# Nanobody variants against ribosomal protein uL15m

The target is large ribosomal subunit protein uL15m from Rhabditida.

Target sequence: MYNGEEVFSTPINLEVQWASLTAIAAIERAGGRIRTAYYDLESLKAAENPEAWFRAGKPIPRRMHPPHSLYAYYSDPDYRGYLANPEEIEKSKIKLSEILEYNLNKEEENQQKYIIEDKTPNQVFLGLQPGQLISLEDKKVFEPTNEVLINYYKGIDGPLSDTVR

Starting nanobody (VHH), numbered sequentially along the chain: EVQLVESGGRLVRTGGSLRLSCAASGRTSGIPVSGWFRQAPGKEREVVAAILVQTDNTWHADFVKGRFTISRDNAKNTVYLQMNSLKPEDTAVYYCAAHIPTPGGGWYEYWGQGTQVTVSS

Folding the sequences together gives this model.
Amino acid sequence: MYNGEEVFSTPINLEVQWASLTAIAAIERAGGRIRTAYYDLESLKAAENPEAWFRAGKPIPRRMHPPHSLYAYYSDPDYRGYLANPEEIEKSKIKLSEILEYNLNKEEENQQKYIIEDKTPNQVFLGLQPGQLISLEDKKVFEPTNEVLINYYKGIDGPLSDTVR
Amino acid sequence: EVQLVESGGRLVRTGGSLRLSCAASGRTSGIPVSGWFRQAPGKEREVVAAILVQTDNTWHADFVKGRFTISRDNAKNTVYLQMNSLKPEDTAVYYCAAHIPTPGGGWYEYWGQGTQVTVSS
């Protein structure tokens, strides 16, 4: 059973670190949308308490690639992995609804009514980019100017080969 | 708790084949991700293959693609690694691992003791 009725009248766009197939089906049956995504420790800290992160004066972290052992999970369309091909995720949604004999009409109606945006693999916050600094006092966003840092924060594939054992 | 025990490692000749087994015991229901890793002397441990238990979807590292195949037997709670066309550079201790989600959204990781595979030229 998902959230209360008022929340259920709005499309649920959920990102979690892990979900079972039955949990995925429950969200999609209700007309919602779910993705699984990996958060390294620093990205998780920022996501769990954004205000504390911004007040500490830290640039928005980029999400690091999952450990190679978990790549299979996060690239799997059956688990709606954030690294998976979106077309394969759509095929998998249809397949699961047929196996479990439920209707996707509610999701189709929501897609027509609401724009649902995805984060890129390295984004922690929709609408904000890795490397940006947030000043809550000035209500401003500052961009990195150092070319090495700019490339680091834009290099989604940069940390994939070297951060895990 | 989950306990993992590898078996099947031995000496084989280049071009040979070998099947490793990983038996899981303890609280094994619902392990979503199992995999094989290897570690050669003086090198970092590296992932070889992974399998997603609910779907049987698999992933294999590029350096073993076409030669190694991960599989499982639900009835025996056992994960296998079929290794064909073995090369001397495949010599390593092979470990199986199980990944179990934490309540906080991360992953617990359980390892076996390892089984030695030696490929002679």
């Amino acid at each position: 059973m998902y959230n209360g009725e008022e929340v259920f009248s709005t499309p649920i766009n959920l990102e979690v670190q892990w979900a079972s197939l039955t949990a995925i089906a429950a969200i999609e049956r209700a007309g919602g949308r779910i993705r699984t995504a990996y958060y390294d420790l620093e990205s998780l800290k920022a996501a769990e308490n954004p205000e504390a992160w911004f007040r500490a004066g830290k640039p928005i972290p980029r999400r690091m690639h999952p450990p190679h052992s978990l790549y299979a999970y996060y690239s799997d369309p059956d688990y709606r992995g954030y690294l998976a091909n979106p077309e394969e995720i759509e095929k998998s949604k249809i397949k699961l609804s047929e196996i479990l004999e439920y209707n996707l009409n509610k999701e189709e109606e929501n897609q027509q009514k609401y724009i649902i945006e995805d984060k890129t693999p390295n984004q922690v916050f929709l609408g904000l980019q890795p490397g940006q600094l947030i000043s809550l006092e000035d209500k401003k966003v500052f961009e990195p100017t150092n070319e090495v840092l700019i490339n680091y924060y834009k290099g989604i594939d940069g940390p994939l080969s070297d951060t895990v054992r | 708790e989950v306990q993992l025990v590898e078996s099947g490692g031995r000496l084989v000749r280049t071009g040979g084949s070998l099947r490793l087994s990983c038996a899981a015991s303890g609280r094994t229901s619902g392990i979503p991700v199992s995999g094989w890793f290897r570690q050669a002397p003086g090198k970092e441990r590296e992932v070889v293959a992974a399998i997603l238990v609910q779907t049987d979807n698999t992933w294999h590292a590029d350096f073993v693609k076409g030669r190694f195949t991960i599989s499982r037997d639900n009835a025996k709670n056992t994960v296998y690694l079929q290794m064909n066309s073995l090369k001397p550079e495949d010599t390593a201790v092979y470990y199986c691992a199980a990944h179990i989600p934490t309540p906080g959204g991360g992953w617990y990781e359980y390892w076996g003791q390892g089984t030695q595979v030696t490929v002679s030229s």

Every structure and outcome here comes from prediction, and none has been measured.

## Q54->Y + T55->R + N57->G + W59->P

Once these CDR2 mutations are made, the binder is predicted to grip the target far more loosely than the starting design, which remains the current lead. Originally, binder Q54 hydrogen-bonds to target Y79, T55 rests against target D78 and Y79, N57 hydrogen-bonds to target D76 and D78, and W59 covers target Y71 and A72. The candidate cannot be placed reliably, and no single mutation can be blamed.

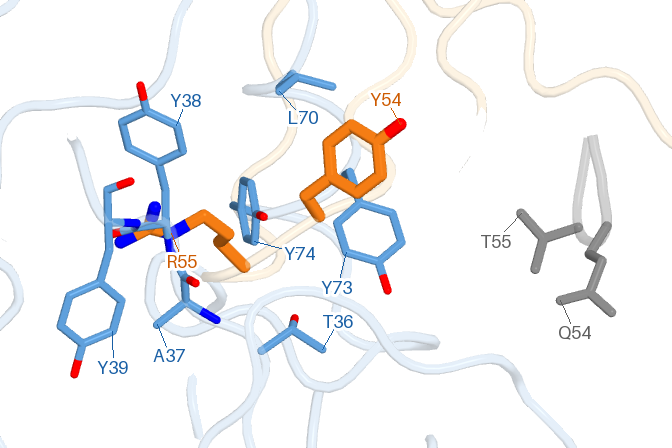
Q54->Y and T55->R laid onto the earlier pose, with old side chains gray, new ones orange and target residues, including Y38, L70 and Y73, blue. These views use one predicted model apiece and draw its polar contacts as dashes; only those that persist from model to model count as bonds in the text.

## G106->A

The predicted interaction between the target and the G106->A variant is essentially unaffected, so the current lead stays. In CDR3, glycine grazes target Q17, whereas alanine makes no lasting contact. The backbone of binder G105 also loses its hydrogen bond to Q17, suggesting that this bond contributes little.

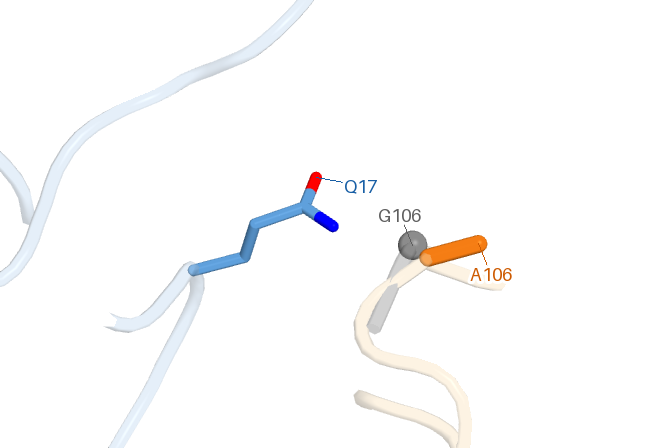
G106->A beside target Q17.

## P101->Q

If P101->Q is tested, it is expected to come out behind the current lead, so proline is kept. This CDR3 residue lies against target W18, and the glutamine candidate has no dependable pose. Proline may supply both a nonpolar surface for the indole and a constraint on the loop.

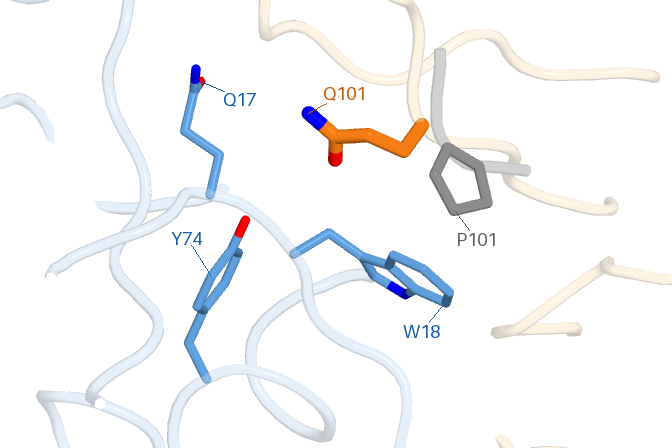
P101->Q with target Q17, W18 and Y74.

## G105->N

With the current lead as the baseline, G105->N leaves predicted affinity about the same and is not adopted. Asparagine preserves the hydrogen bond from the CDR3 backbone to target Q17, leans against that residue and bonds to its backbone. The extra polar contact may only repay the cost of shedding water.

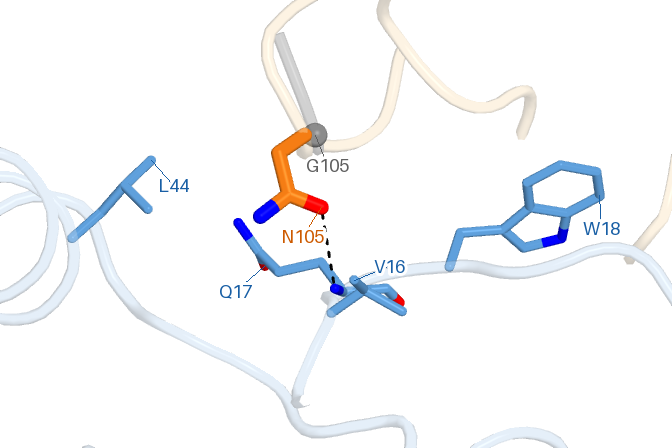
G105->N with target V16, Q17, W18 and L44.

## L52->Y

The L52->Y variant is predicted to bind far less tightly than the current lead and is dropped. In CDR2, leucine nestles among target A72, Y73, D76 and Y79. Tyrosine yields no trustworthy pose, plausibly because its long, rigid ring does not fit that space.

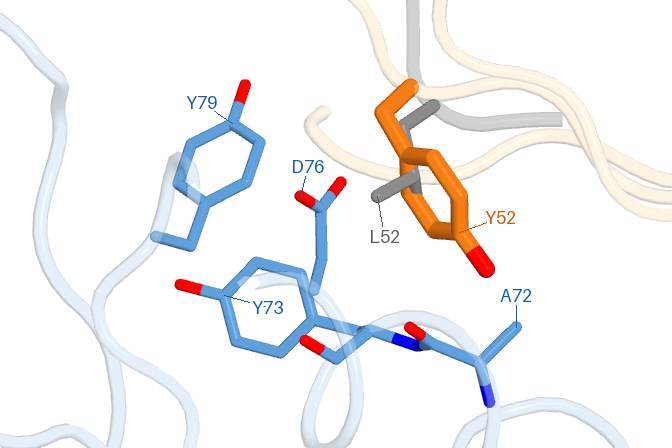
L52->Y among target A72, Y73, D76 and Y79.

## H99->F

Once H99->F is made, the modelled grip is looser than the current lead's, so histidine stays. This CDR3 residue hydrogen-bonds to target S69 and touches both S69 and L70. Phenylalanine offers a ring without the nitrogens needed for that bond. This may explain the loss, although the candidate's pose is uncertain.

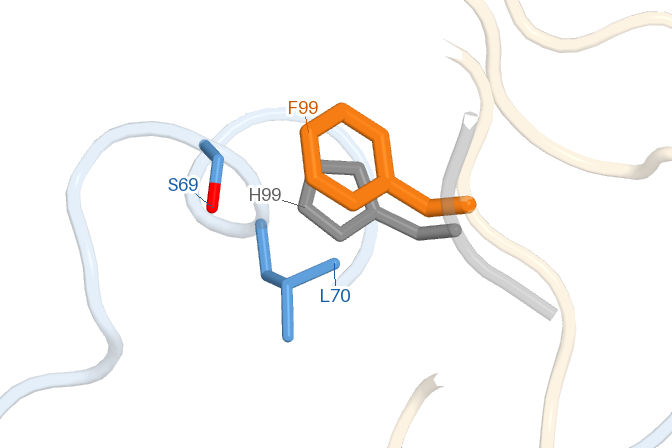
H99->F beside target S69 and L70.

## G30->S + S34->I + N57->R + I100->V

The computed interaction benefits from these mutations, and the candidate becomes the current lead. In CDR2, binder N57 hydrogen-bonds to target D76 and D78. Arginine keeps contact with D76 and replaces those bonds with a salt bridge to it, bringing positive charge to an acidic loop.

Binder positions 30 and 34 in CDR1 and 100 in CDR3 have no persistent target contact before or after. Arginine is the most visible explanation, but it is never tried alone, and the other mutations could help by shaping the loops.

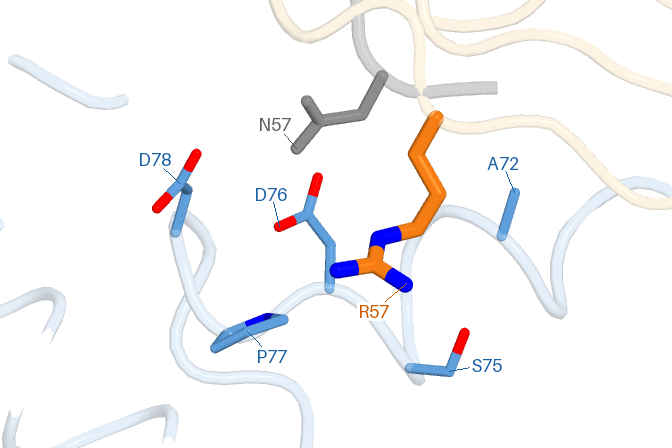
N57->R with target A72, S75, D76, P77 and D78.

## G104->A

If G104->A is tested, it is expected to finish level with the current lead, which stays. Glycine and alanine both just brush target Q17, so a methyl group at this CDR3 position appears to have little to gain or disturb.

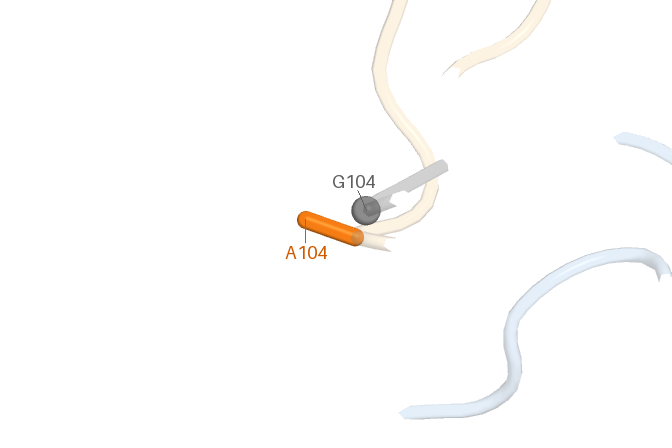
G104->A, with no target residue near enough to draw.

## P32->A

Relative to the current lead, P32->A lowers predicted affinity and is set aside. The CDR1 proline only skims target W18, and alanine has no steady contact at all. Binder framework residue V47 also loses touch with target S69. The smaller side chain may leave too little nonpolar surface to reach W18.

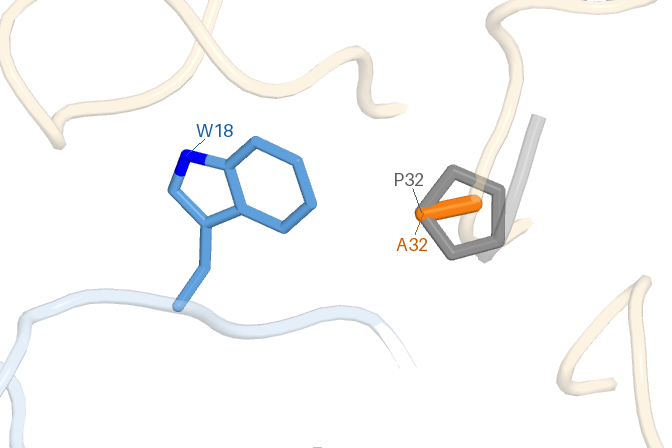
P32->A near target W18.

## G105->Y

The G105->Y variant is expected to bind about as well as the current lead, so glycine stays. Tyrosine reaches from CDR3 to target Q17, Y39 and L44 and hydrogen-bonds to the backbone of Y39. The backbone bond to Q17 passes from binder position 105 to G106. As with asparagine, added contacts here bring no clear benefit.

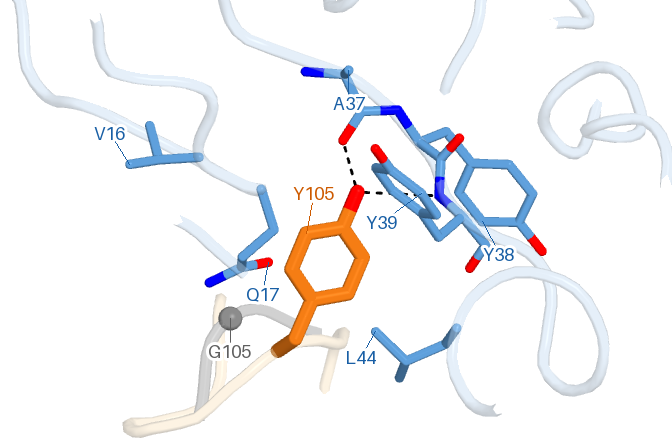
G105->Y with target residues including Q17, Y39 and L44.

## A50->Y

Once A50->Y is made, the binder is predicted to hold the target far more loosely than the current lead does, and alanine is kept. This CDR2 alanine lightly touches target S69. Tyrosine presses against target S69 and A72 and hydrogen-bonds to the backbones of H68 and A72.

Those contacts do not themselves explain the loss. However, binder Q54 gains packing and a hydrogen bond with target L21 while binder V47 leaves target S69, suggesting that the bulky ring shifts the binder into a poorer fit.

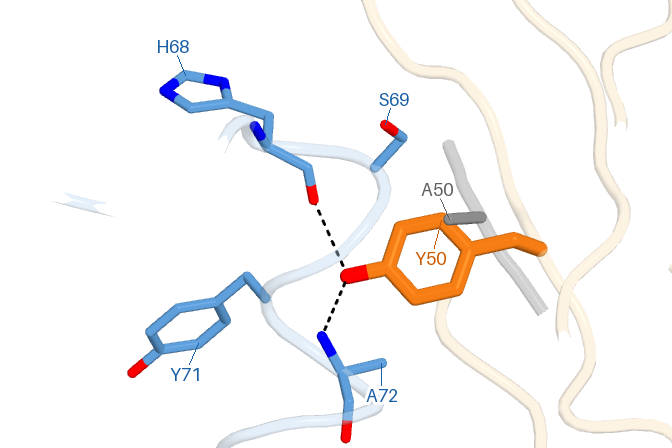
A50->Y with target H68, S69, Y71 and A72.

## P32->M + L52->W + W59->G + G105->T

The predicted interaction suffers badly with this combination, leaving the current lead in place. Beforehand, binder P32 grazes target W18, L52 sits among target A72, Y73, D76 and Y79, W59 meets target Y71, and the G105 backbone bonds to target Q17. No reliable pose emerges afterward. Crowding at position 52 would agree with L52->Y, and removing the W59 ring could also hurt, but the effects cannot be separated.

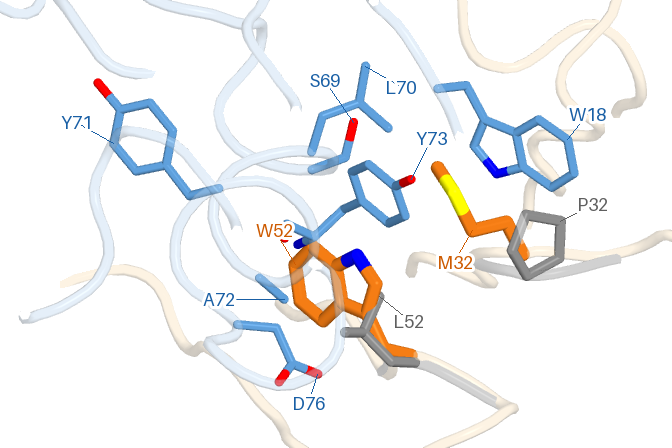
L52->W and P32->M laid onto the earlier pose, with target residues including W18, A72, Y73 and D76.

## P101->V

If P101->V is tested, it is expected to trail the current lead, so proline again stays. Valine still lies against target W18, and binder Q54 gains contact with target L21, so the contacts offer no clear cause. Since glutamine also fares worse, proline's particular shape or its restraint of CDR3 probably matters.

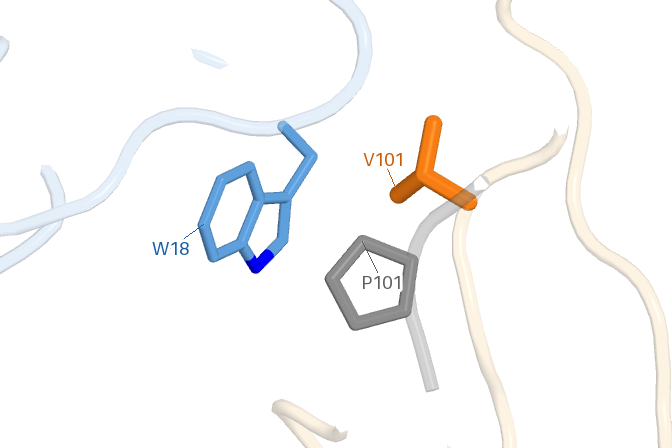
P101->V beside target W18.

## P32->V

With the current lead as the baseline, P32->V raises predicted affinity and is carried forward. Where proline scarcely reaches target W18, valine settles against both W18 and Y73. Its branched, nonpolar side chain seems to fill space between CDR1 and these aromatic rings, which also fits the loss with the smaller alanine.

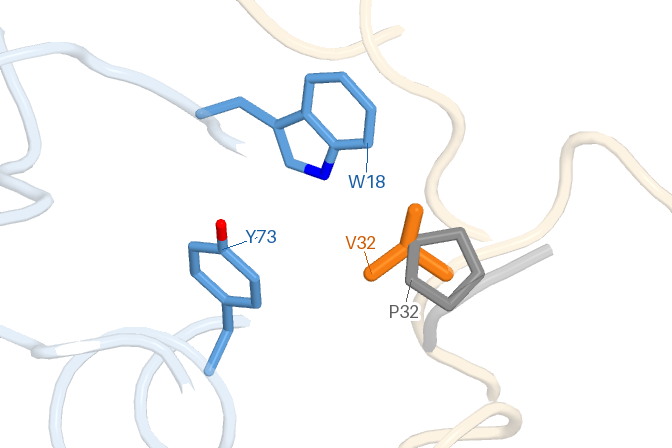
P32->V with target W18 and Y73.

## L52->V

The L52->V variant is predicted to bind more tightly than the current lead and replaces it. Valine keeps contact with target A72, Y73 and Y79 but gives up D76. Meanwhile, binder V33 gains contact with target L70, and binder T55 with target D76 and D78. A shorter side chain may let its neighbors sit closer, consistent with the large losses in the candidates carrying tyrosine or tryptophan here.

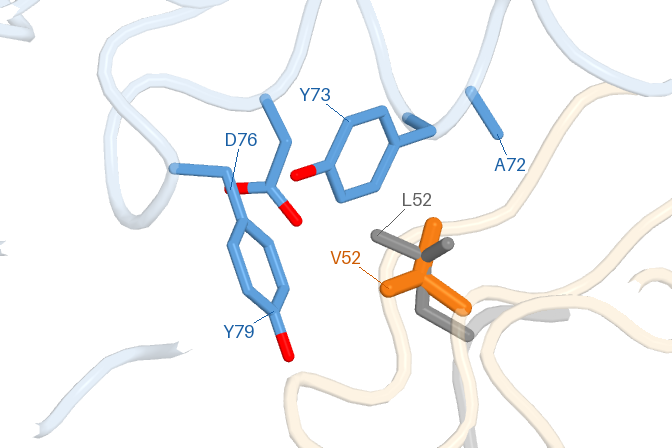
L52->V among target A72, Y73, D76 and Y79.

## W107->G

Once W107->G is made, the computed grip is looser than the current lead's, so tryptophan is retained. This CDR3 residue lies against target W18, L70, Y73 and Y74 and hydrogen-bonds to Y74. Glycine keeps none of this. Binder V47, R57 and H99 also lose packing against target H68, P77 and S69, respectively, suggesting that the indole steadies the wider interface.

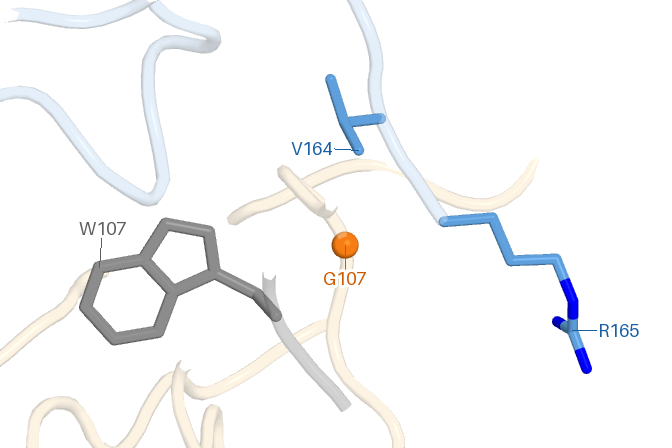
W107->G with the old binder laid onto the new pose, showing target V164 and R165.

## The final design and what the target favors

The best design carries G30->S + P32->V + S34->I + L52->V + N57->R + I100->V. It is predicted to bind far better than the start, and its interface is modelled with confidence.

Final sequence: EVQLVESGGRLVRTGGSLRLSCAASGRTSSIVVIGWFRQAPGKEREVVAAIVVQTDRTWHADFVKGRFTISRDNAKNTVYLQMNSLKPEDTAVYYCAAHVPTPGGGWYEYWGQGTQVTVSS

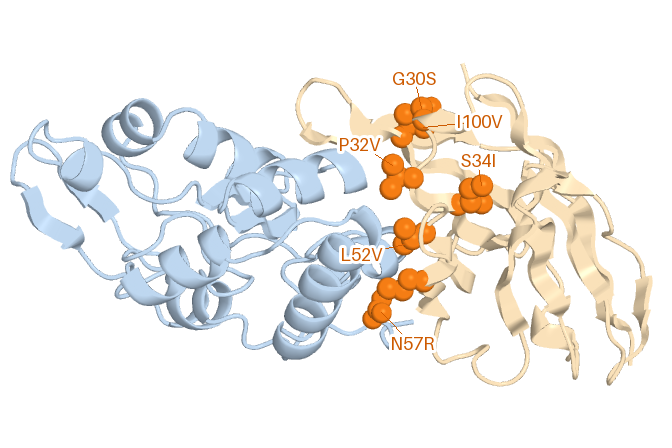
The final complex, with the target pale blue, the binder pale orange and side chains that differ from the start as orange spheres.

Around target W18, L70, Y73 and Y74, the predictions favor nonpolar packing from binder V32, V33 and P101, together with the large indole of W107. Nearby, they favor a hydrogen-bonding histidine at binder position 99 for target S69. Binder F37, V47, A50 and W59 cover the helical stretch from target H68 to A72.

In CDR2, they favor a small residue at 50 and a compact, branched one at 52, with polar T55 and R57 facing the acidic loop around target D76. Arginine is supported only as part of a combination, and in the final model it hydrogen-bonds to target S75 and rests against D76 without the earlier salt bridge.

The predictions argue against aromatic bulk at binder positions 50 and 52, alanine at 32, phenylalanine at 99, replacing P101, stripping W107 or rewriting much of CDR2 at once. Binder positions 104 to 106 tolerate the single mutations tried but offer no clear predicted gain.